The starting design was an antibody Fv modelled against an EVE domain-containing protein from the Terrabacteria group.

Target sequence: MAYWLMKTEPNEYSYDNLVNEGITVWDGISNALALKYLRTMKIGDTALIYHTGKERKIVGTAEIVSLPYPNPTLDDPKLLVIQVKVGNRICNPIHLKQIKQDEYFAGFDLVKLPRLSIVPVSVPYWQRLQEMANG

Starting design: VH: DVQLVESGGGLVQPGGSLRLSCTVSGISIDDQRFTWVRQAPGKGLEYIGYIFNEDNTNYADSVKGRFTISKDTSKNTVYLQMNSLRAEDTAVYYCARYAFGLLTPGLWGQGTLVTVSS VL: DIQMTQSPSTLSASVGDRVTITCQSSQNIELPFLLSWYQQKPGKAPKLLIYWASRLESGVPSRFSGSGSGTEFTLTISSLQPDDFATYYCAGQLVGSLLTFGQGTKLEIK

Predicted structure:
Amino acid sequence: MAYWLMKTEPNEYSYDNLVNEGITVWDGISNALALKYLRTMKIGDTALIYHTGKERKIVGTAEIVSLPYPNPTLDDPKLLVIQVKVGNRICNPIHLKQIKQDEYFAGFDLVKLPRLSIVPVSVPYWQRLQEMANG
Amino acid sequence: DVQLVESGGGLVQPGGSLRLSCTVSGISIDDQRFTWVRQAPGKGLEYIGYIFNEDNTNYADSVKGRFTISKDTSKNTVYLQMNSLRAEDTAVYYCARYAFGLLTPGLWGQGTLVTVSS
Amino acid sequence: DIQMTQSPSTLSASVGDRVTITCQSSQNIELPFLLSWYQQKPGKAPKLLIYWASRLESGVPSRFSGSGSGTEFTLTISSLQPDDFATYYCAGQLVGSLLTFGQGTKLEIK
């Protein structure tokens, strides 16, 4: 099972929107590195949903429920989408500030590559983030 | 509070050119997909084409080669350049945005009228 | 290109009626993502009602519903309200092509 962080502007699409819909198509990804990561996702992978903008916090989880596939409304097969199902809201959201202040995350791409919208989360980083969400 | 406002419509002679603007407020047009849809008087809706980014556009056969969709991110504006206009291009022209996950145009502007007549 | 044919072209109905509008595509629509429904009132822009064949857009009353697959899709209004008198369009496409609108169904007060 792999772990991911997926960024969204909450004014465009929030975790509350995902709660209300249950399942959505995650579209609008054009960055080559983000698309490279998207191509490696598998059904059952877990995603952390990260609100960008003023919030800058991890707010909940989602499950990957499709393989990646070309956006069927576009004529470019390189522009992929994926389906995600709502997971669990994180009661104590994890702010970017907390992650940046923790030297454990110095190598984490959320910190190092701020424009990347699909970020791989290693098992050690996942475990640390889960501890922060619970404590 | 996202709004799309079309402008630049008017009367133009056959063979002429016109550029329509779709000014977007409340959100950046970066990495946003926009489309133009037209409606001739008393007729149904006709999809014209879309833009996602400069490498990602597509057009209906009825306008291909004559119409071009572009973006100016500094002005947060989407354009429709219309060349070699014909009487059958007379319509209200709508700009619309594909909002996250919809896979169809969700938010529409008010439209601007283009009349192609002698 | 795909053709989308709506029936009926005009429908007269009364407040409180159950109304069904049918949209038929000339080719199989492979994915629900590729079918949507719009409402348009005179002098106004179209408004999205249904996306993914059956999902209600935000703010659309629950009396609206969409169903169908393949080549036949329906829009149903369970109890017609005065605000519902308008023209309705389905919109569909093949994978990777452009969206095509049906010719419209005008819903009129009886």
């Amino acid at each position: 099972m792999a772990y991911w962080l997926m960024k969204t502007e909450p004014n465009e699409y929030s975790y509350d929107n995902l709660v209300n819909e249950g399942i959505t198509v995650w579209d609008g990804i054009s960055n080559a590195l983000a698309l490279k990561y998207l191509r490696t996702m598998k059904i059952g992978d877990t995603a952390l949903i990260y609100h960008t903008g003023k919030e800058r916090k991890i707010v909940g989880t989602a499950e990957i429920v499709s393989l990646p596939y070309p956006n069927p409304t576009l004529d470019d097969p390189k522009l992929l989408v994926i389906q995600v199902k709502v997971g669990n809201r994180i009661c104590n959201p994890i702010h970017l500030k907390q992650i940046k202040q923790d030297e454990y995350f110095a190598g984490f791409d959320l910190v190092k590559l701020p424009r990347l919208s699909i970020v791989p989360v290693s098992v050690p980083y996942w475990q640390r983030l889960q501890e922060m969400a619970n404590g | 509070d996202v709004q799309l406002v079309e402008s630049g419509g008017g009367l133009v002679q056959p063979g002429g050119s016109l550029r329509l603007s779709c000014t977007v407020s409340g959100i950046s047009i970066d990495d946003q997909r926009f489309t133009w849809v037209r409606q001739a008087p008393g007729k149904g809706l006709e999809y014209i084409g879309y833009i996602f980014n400069e490498d990602n556009t597509n057009y209906a056969d009825s306008v291909k080669g004559r119409f071009t969709i572009s973006k100016d991110t500094s002005k947060n504006t989407v354009y429709l350049q219309m060349n070699s206009l014909r009487a059958e291009d007379t319509a209200v022209y709508y700009c619309a945005r594909y909002a996250f996950g919809l896979l169809t145009p969700g938010l529409w502007g008010q439209g601007t009228l283009v009349t192609v007549s002698s | 290109d795909i053709q989308m044919t709506q029936s009926p072209s005009t429908l007269s109905a009364s407040v409180g009626d159950r109304v069904t509008i049918t949209c038929q595509s000339s080719q199989n629509i492979e994915l629900p993502f590729l079918l949507s429904w719009y409402q348009q009132k005179p002098g106004k822009a179209p408004k999205l009602l249904i996306y993914w064949a059956s999902r209600l857009e935000s703010g659309v009353p629950s009396r609206f519903s969409g169903s169908g697959s393949g080549t036949e899709f329906t829009l149903t209004i369970s109890s017609l309200q005065p605000d519902d008198f308008a023209t309705y369009y389905c919109a569909g496409q093949l994978v990777g092509s452009l969206l095509t609108f049906g010719q419209g169904t005008k819903l009129e007060i009886k």

All structures were computed, and every statement about binding is a prediction drawn from them rather than a measurement. Residues are numbered sequentially along each chain, not by an antibody scheme.

Both chains gripped the target loop from Pro72 to Asp76. Light-chain CDR-L1 and CDR-L3 surrounded Pro72, while heavy-chain Arg33, Tyr50, Asn56 and Asn58 met the rest. Heavy-chain Phe52 lay against target Gly28, Ser30 and Leu79. CDR-H3 reached target Glu12, Tyr13 and Val25 to Asp27, and light-chain Tyr51 and Arg55 engaged target Glu21. Each mutant was made from, and compared with, the best design so far, called the template.

## Mutant 1

Asparagine in place of heavy-chain Asp31, tyrosine in place of heavy-chain Asn58 and glycine in place of light-chain Phe33 gave a large predicted loss of binding. The heavy-chain substitutions removed hydrogen bonds to target Ser30 and Asp75, and glycine could not replace the ring's packing against target Val25 and Tyr69. Heavy-chain Arg97 also lost its salt bridge to target Glu12, suggesting widespread damage.

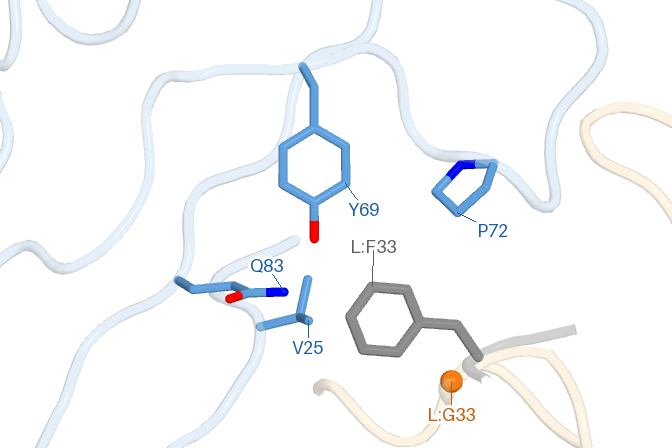
Glycine in place of light-chain Phe33, with the old residue gray, the new one orange, and target Val25, Tyr69, Pro72 and Gln83 blue. Each close-up shows one of several predicted models, with close polar atoms joined by dashes; some don't hold up in repeat predictions, and the text doesn't count them.

## Mutant 2

In the heavy chain, alanine in place of Arg33, tyrosine in place of Phe52 and arginine in place of Phe100 were predicted to diminish binding greatly. The complex could not be modelled reliably, so the new contacts were unknown. Arg33 had hydrogen-bonded to target Thr73, which an alanine side chain cannot do, and Phe100 had rested on target Tyr13 and Trp26.

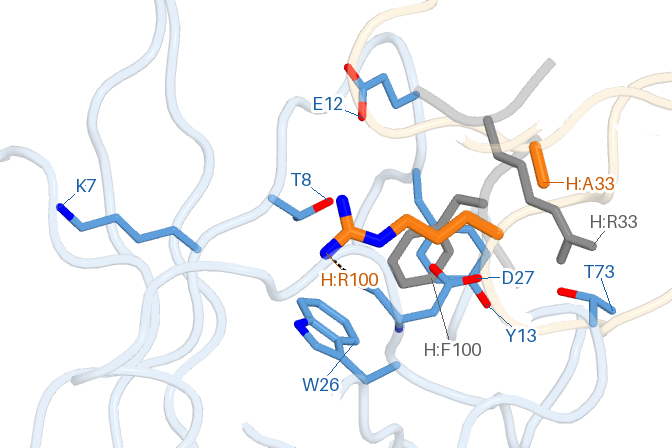
Arginine in place of heavy-chain Phe100 and alanine in place of heavy-chain Arg33, with target Glu12, Tyr13, Trp26 and Thr73.

## Mutant 3

Isoleucine in place of heavy-chain Phe100, serine in place of light-chain Phe33 and lysine in place of light-chain Tyr51 produced a large predicted loss. Isoleucine kept contact with target Tyr13 but not Trp26, and serine let go of target Val25 and Tyr69. Lysine formed a salt bridge with target Glu21 and new backbone hydrogen bonds appeared, but these apparently did not offset the missing aromatic packing.

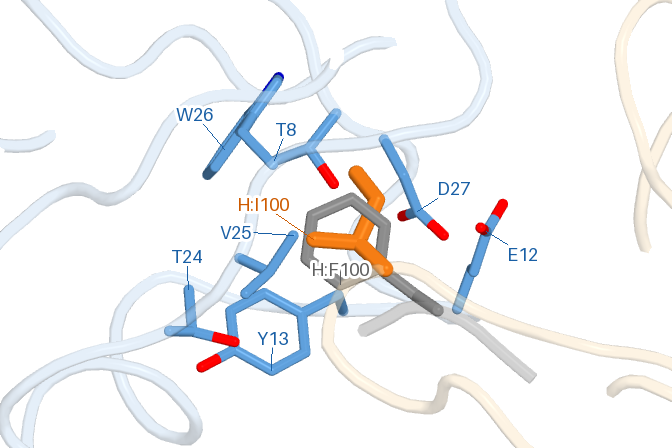
Isoleucine in place of heavy-chain Phe100, near target Glu12, Tyr13 and Trp26.

## Mutant 4

With leucine in place of heavy-chain Phe100, isoleucine in place of light-chain Leu94 and arginine in place of light-chain Ser97, predicted binding diminished sharply. Leucine still lay against target Tyr13 and Trp26 and added Glu12, while both light-chain positions stayed at the fringe of the interface. The contacts did not explain the result.

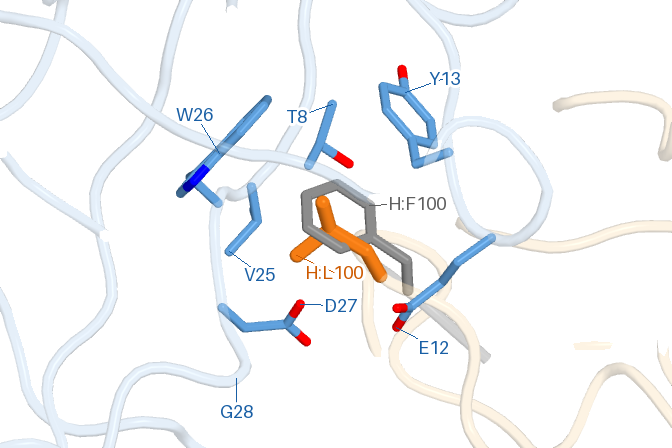
Leucine in place of heavy-chain Phe100, near target Glu12, Tyr13 and Trp26.

## Mutant 5

Serine in place of heavy-chain Asn56, proline in place of heavy-chain Phe100 and glycine in place of light-chain Ser97 were predicted to boost binding. Proline sat against target Glu12 and Tyr13, giving up Trp26. Serine touched target Asp76 without the former hydrogen bond, and glycine only grazed target Thr73. The contacts offered no obvious reason for the gain; proline may have stiffened CDR-H3 in a suitable shape, but its effect was not isolated. This mutant became the template, carrying all three substitutions forward.

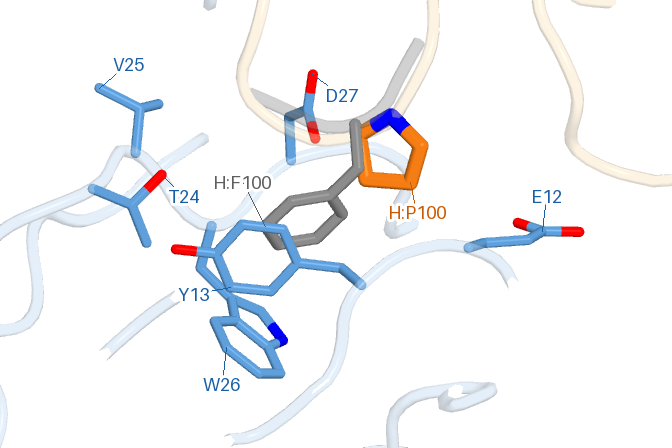
Proline in place of heavy-chain Phe100, near target Glu12, Tyr13 and Trp26.

## Mutant 6

Aspartate in place of heavy-chain Ile27, phenylalanine in place of heavy-chain Arg33 and proline in place of light-chain Leu94 brought a large predicted loss. No dependable binding arrangement emerged. Ile27 had touched target Glu12, which could repel an aspartate, and a phenyl ring could not reproduce the arginine's hydrogen bonds to target Thr73.

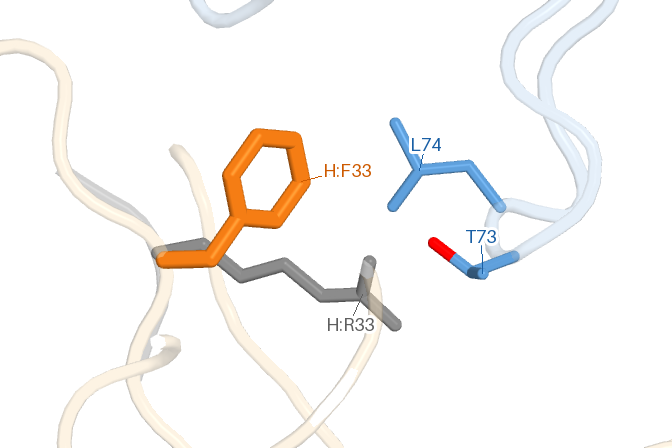
Phenylalanine in place of heavy-chain Arg33, overlaid on the template's pose beside target Thr73 and Leu74.

## Mutant 7

The heavy chain received glutamate in place of Asp30, tryptophan in place of Tyr50 and alanine in place of Leu103, and the predicted loss was large. The Fv's placement became uncertain. Tryptophan lacks the hydroxyl with which Tyr50 presumably bonded to the backbone of target Asp75, and alanine may have been too short to reach target Val25 as leucine had. Asp30 had made no lasting contact.

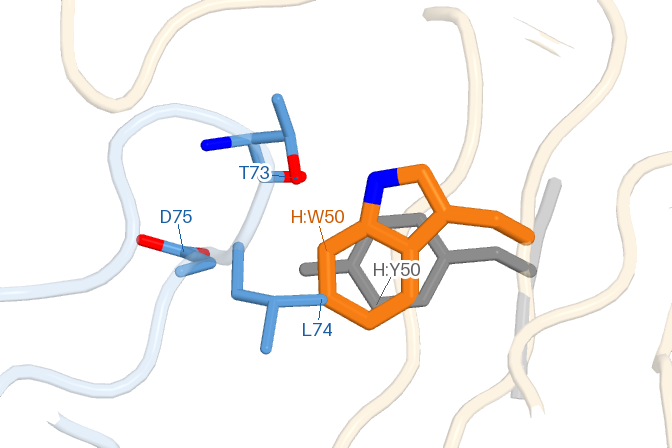
Tryptophan in place of heavy-chain Tyr50, with target Thr73, Leu74 and Asp75.

## Mutant 8

Histidine in place of Arg33, lysine in place of Asn58 and arginine in place of Leu102, all in the heavy chain, yielded a predicted gain. Positions 58 and 102, which made little or no contact in the template, now formed salt bridges with target Asp75 and Glu21, respectively. Light-chain Tyr51 and Arg55 gave up their bonds to the Glu21 side chain. Histidine stayed against target Thr73 and Leu74 without arginine's hydrogen bonds, and heavy-chain Tyr98 and Leu103 joined it at Thr73. Pairing positive charges with this acidic surface plausibly helped, although no substitution was tested alone. All three passed into the new template.

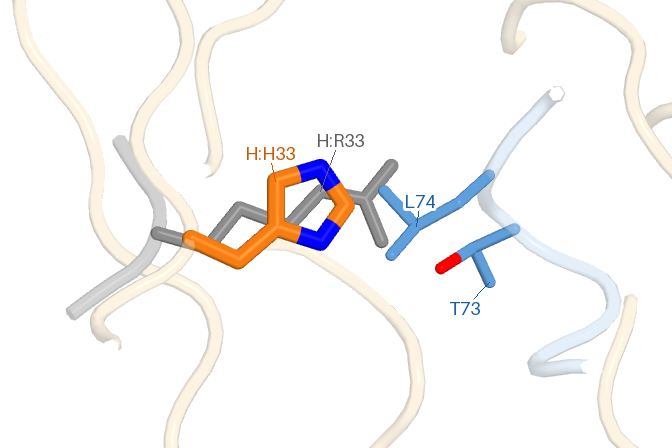
Histidine in place of heavy-chain Arg33, beside target Thr73 and Leu74.

## Mutant 9

Asparagine in place of Phe52, serine in place of Lys58 and proline in place of Gly101 in the heavy chain were predicted to diminish binding severely. Without a trustworthy model of the complex, only the old contacts offered clues. The substitutions removed the ring covering target Gly28, Ser30, Leu74 and Leu79 and the charge paired with target Asp75. Proline, which has no amide hydrogen, may also have broken the backbone hydrogen bond to target Asp27.

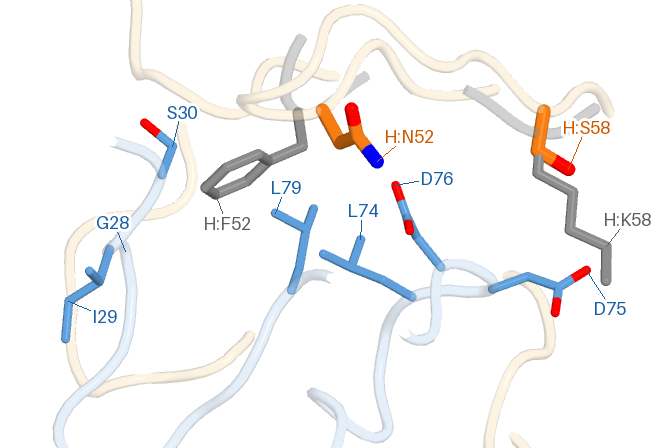
Asparagine in place of heavy-chain Phe52 and serine in place of heavy-chain Lys58, with target Gly28, Ser30, Leu74, Asp75 and Leu79.

## Mutant 10

Phenylalanine in place of heavy-chain Asp31, isoleucine in place of heavy-chain Pro100 and phenylalanine in place of light-chain Tyr51 led to a predicted loss. Position 31 traded its hydrogen bond with target Ser30 for packing, probably a poorer match for a hydroxyl group. Isoleucine touched target Tyr13 but no longer Glu12, and position 51 lost its faint contact with target Glu21.

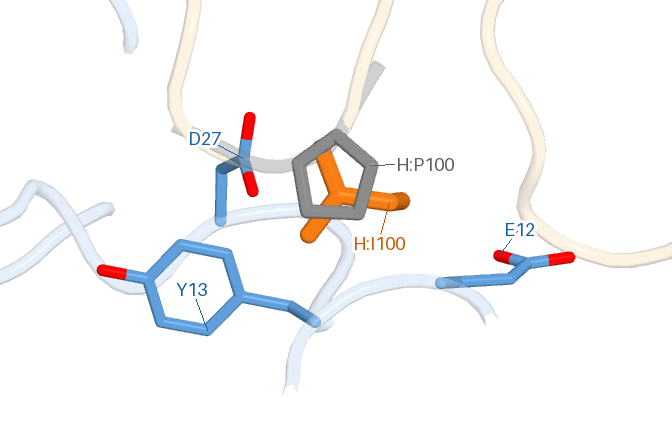
Isoleucine in place of heavy-chain Pro100, near target Glu12, Tyr13 and Asp27.

## Mutant 11

For isoleucine in place of heavy-chain Phe52, alanine in place of heavy-chain Pro100 and phenylalanine in place of light-chain Arg55, a large loss was predicted. Isoleucine retained target Leu74 and Leu79 but not Gly28 and Ser30, which a flat ring may cover more easily. Alanine lost contact with target Glu12, and the arginine's hydrogen bonds to the backbone of target Glu21 and Ile23 disappeared.

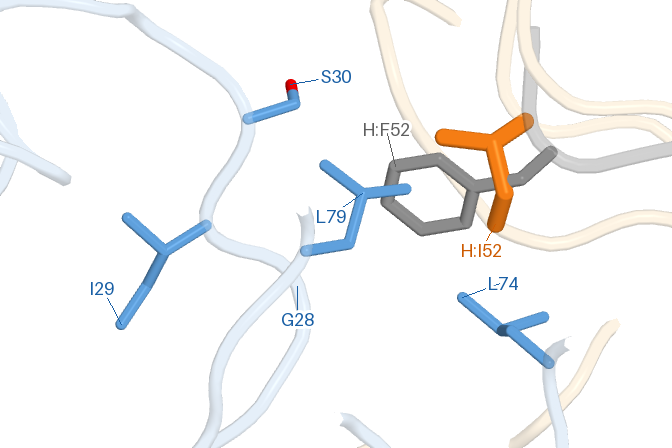
Isoleucine in place of heavy-chain Phe52, with target Gly28, Ser30, Leu74 and Leu79.

## Mutant 12

Phenylalanine in place of heavy-chain Tyr50, isoleucine in place of heavy-chain Ala99 and proline in place of light-chain Tyr51 were predicted to diminish binding. Phenylalanine still met target Leu74 but, lacking a hydroxyl, made no hydrogen bond to the backbone of target Asp75. Nearby, heavy-chain Phe52 and Ser56 parted from target Gly28 and Asp76. The other two substituted positions were peripheral, though a framework proline could have distorted the neighbouring CDR-L2.

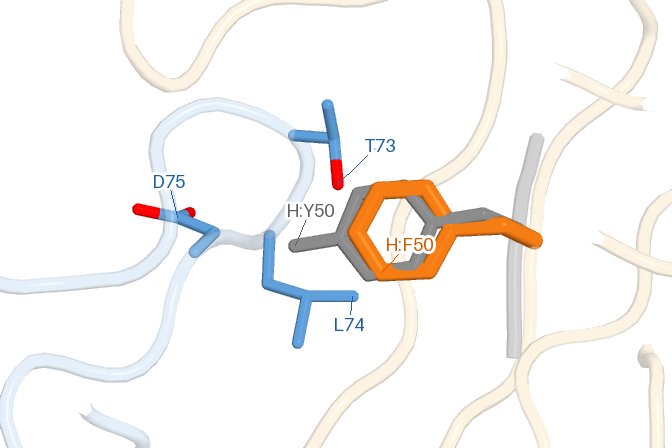
Phenylalanine in place of heavy-chain Tyr50, beside target Thr73, Leu74 and Asp75.

## Mutant 13

A heavy chain with tryptophan in place of Tyr98, glutamate in place of Pro100 and tyrosine in place of Leu103 showed a large predicted loss. Both new aromatic residues preserved packing against target Thr73. Glutamate only skimmed target Glu12, Tyr13 and Asp27, whereas proline had rested against the first two. Repulsion from the two target carboxylates was a likely contributor.

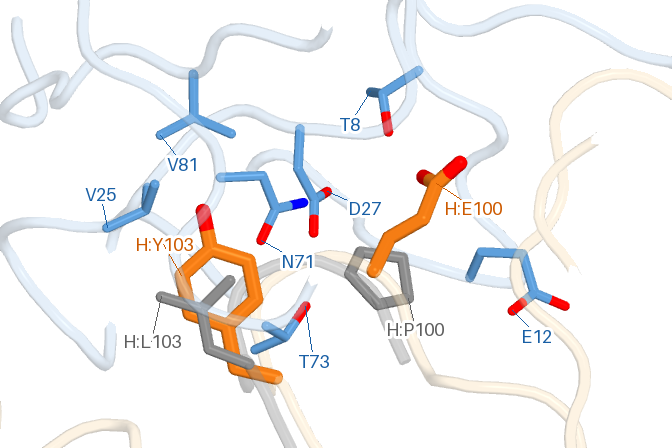
Tyrosine in place of heavy-chain Leu103 and glutamate in place of heavy-chain Pro100, with target Glu12, Val25, Asp27 and Thr73.

## Mutant 14

Arginine in place of heavy-chain Gly101, valine in place of light-chain Leu31 and asparagine in place of light-chain Phe33 left predicted binding essentially unchanged. Arginine kept the backbone hydrogen bond to target Asp27, added a salt bridge to it and lay along target Tyr13 and Trp26. The light-chain positions lost their packing against target Pro72, Val25 and Tyr69, and heavy-chain Arg102 lost its salt bridge to target Glu21. These effects may have cancelled, and the template was retained.

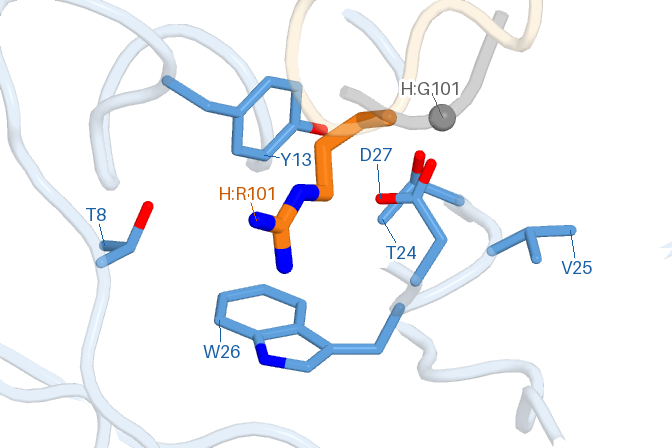
Arginine in place of heavy-chain Gly101, near target Tyr13, Trp26 and Asp27.

## Mutant 15

Tyrosine in place of Phe52, asparagine in place of Ser56 and glutamate in place of Tyr98, all in the heavy chain, resulted in a predicted loss. Asparagine restored the hydrogen bond to target Asp76, but tyrosine no longer covered target Gly28 and Ser30. Glutamate gave up packing against target Thr73 and brought a negative charge close to target Asp27, which was probably unfavorable.

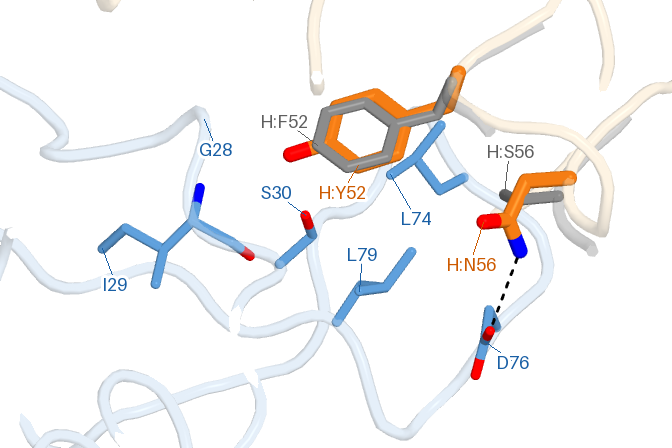
Tyrosine in place of heavy-chain Phe52 and asparagine in place of heavy-chain Ser56, with target Gly28, Ser30, Leu74, Asp76 and Leu79.

## The final design

Mutant 8 was the best design overall, with a confidently modelled interface and a large predicted gain over the start. It carried heavy-chain His33, Ser56, Lys58, Pro100 and Arg102, together with light-chain Gly97.

Final design: VH: DVQLVESGGGLVQPGGSLRLSCTVSGISIDDQHFTWVRQAPGKGLEYIGYIFNEDSTKYADSVKGRFTISKDTSKNTVYLQMNSLRAEDTAVYYCARYAPGRLTPGLWGQGTLVTVSS VL: DIQMTQSPSTLSASVGDRVTITCQSSQNIELPFLLSWYQQKPGKAPKLLIYWASRLESGVPSRFSGSGSGTEFTLTISSLQPDDFATYYCAGQLVGGLLTFGQGTKLEIK

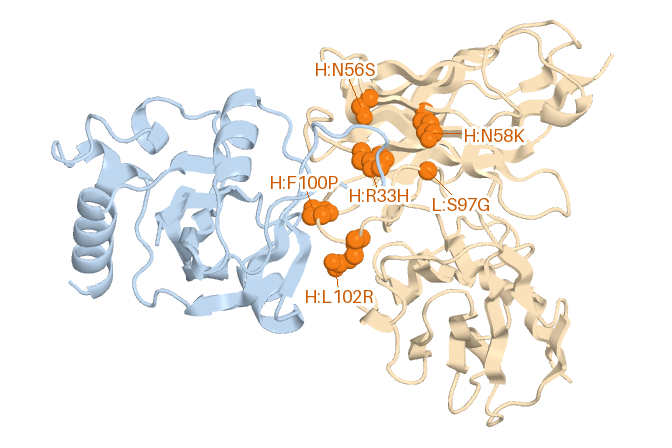
The final complex, with the target pale blue, the Fv pale orange and side chains that differ from the start shown as orange spheres.

Because substitutions always came in groups, preferences at single positions remain inferences. The predictions favored positive side chains facing the target's acids: heavy-chain Lys58 at Asp75, Arg97 at Glu12 and Arg102 at Glu21. They also favored heavy-chain Phe52 spanning target Gly28, Ser30, Leu74 and Leu79, and a compact proline at heavy-chain position 100 beside target Glu12 and Tyr13. Hydrogen-bonding side chains appeared to suit heavy-chain positions 31 (aspartate) and 50 (tyrosine) and light-chain position 55 (arginine). Heavy-chain His33, Tyr98 and Leu103 and the light-chain loops supplied close packing around target Pro72 to Leu74.

The predictions argued against acidic residues at heavy-chain positions 27, 98 and 100, near target Glu12 or Asp27, and against replacing heavy-chain Tyr50 or Phe52. They also disfavored removing the ring of light-chain Phe33 from target Val25 and Tyr69 without compensating contacts elsewhere.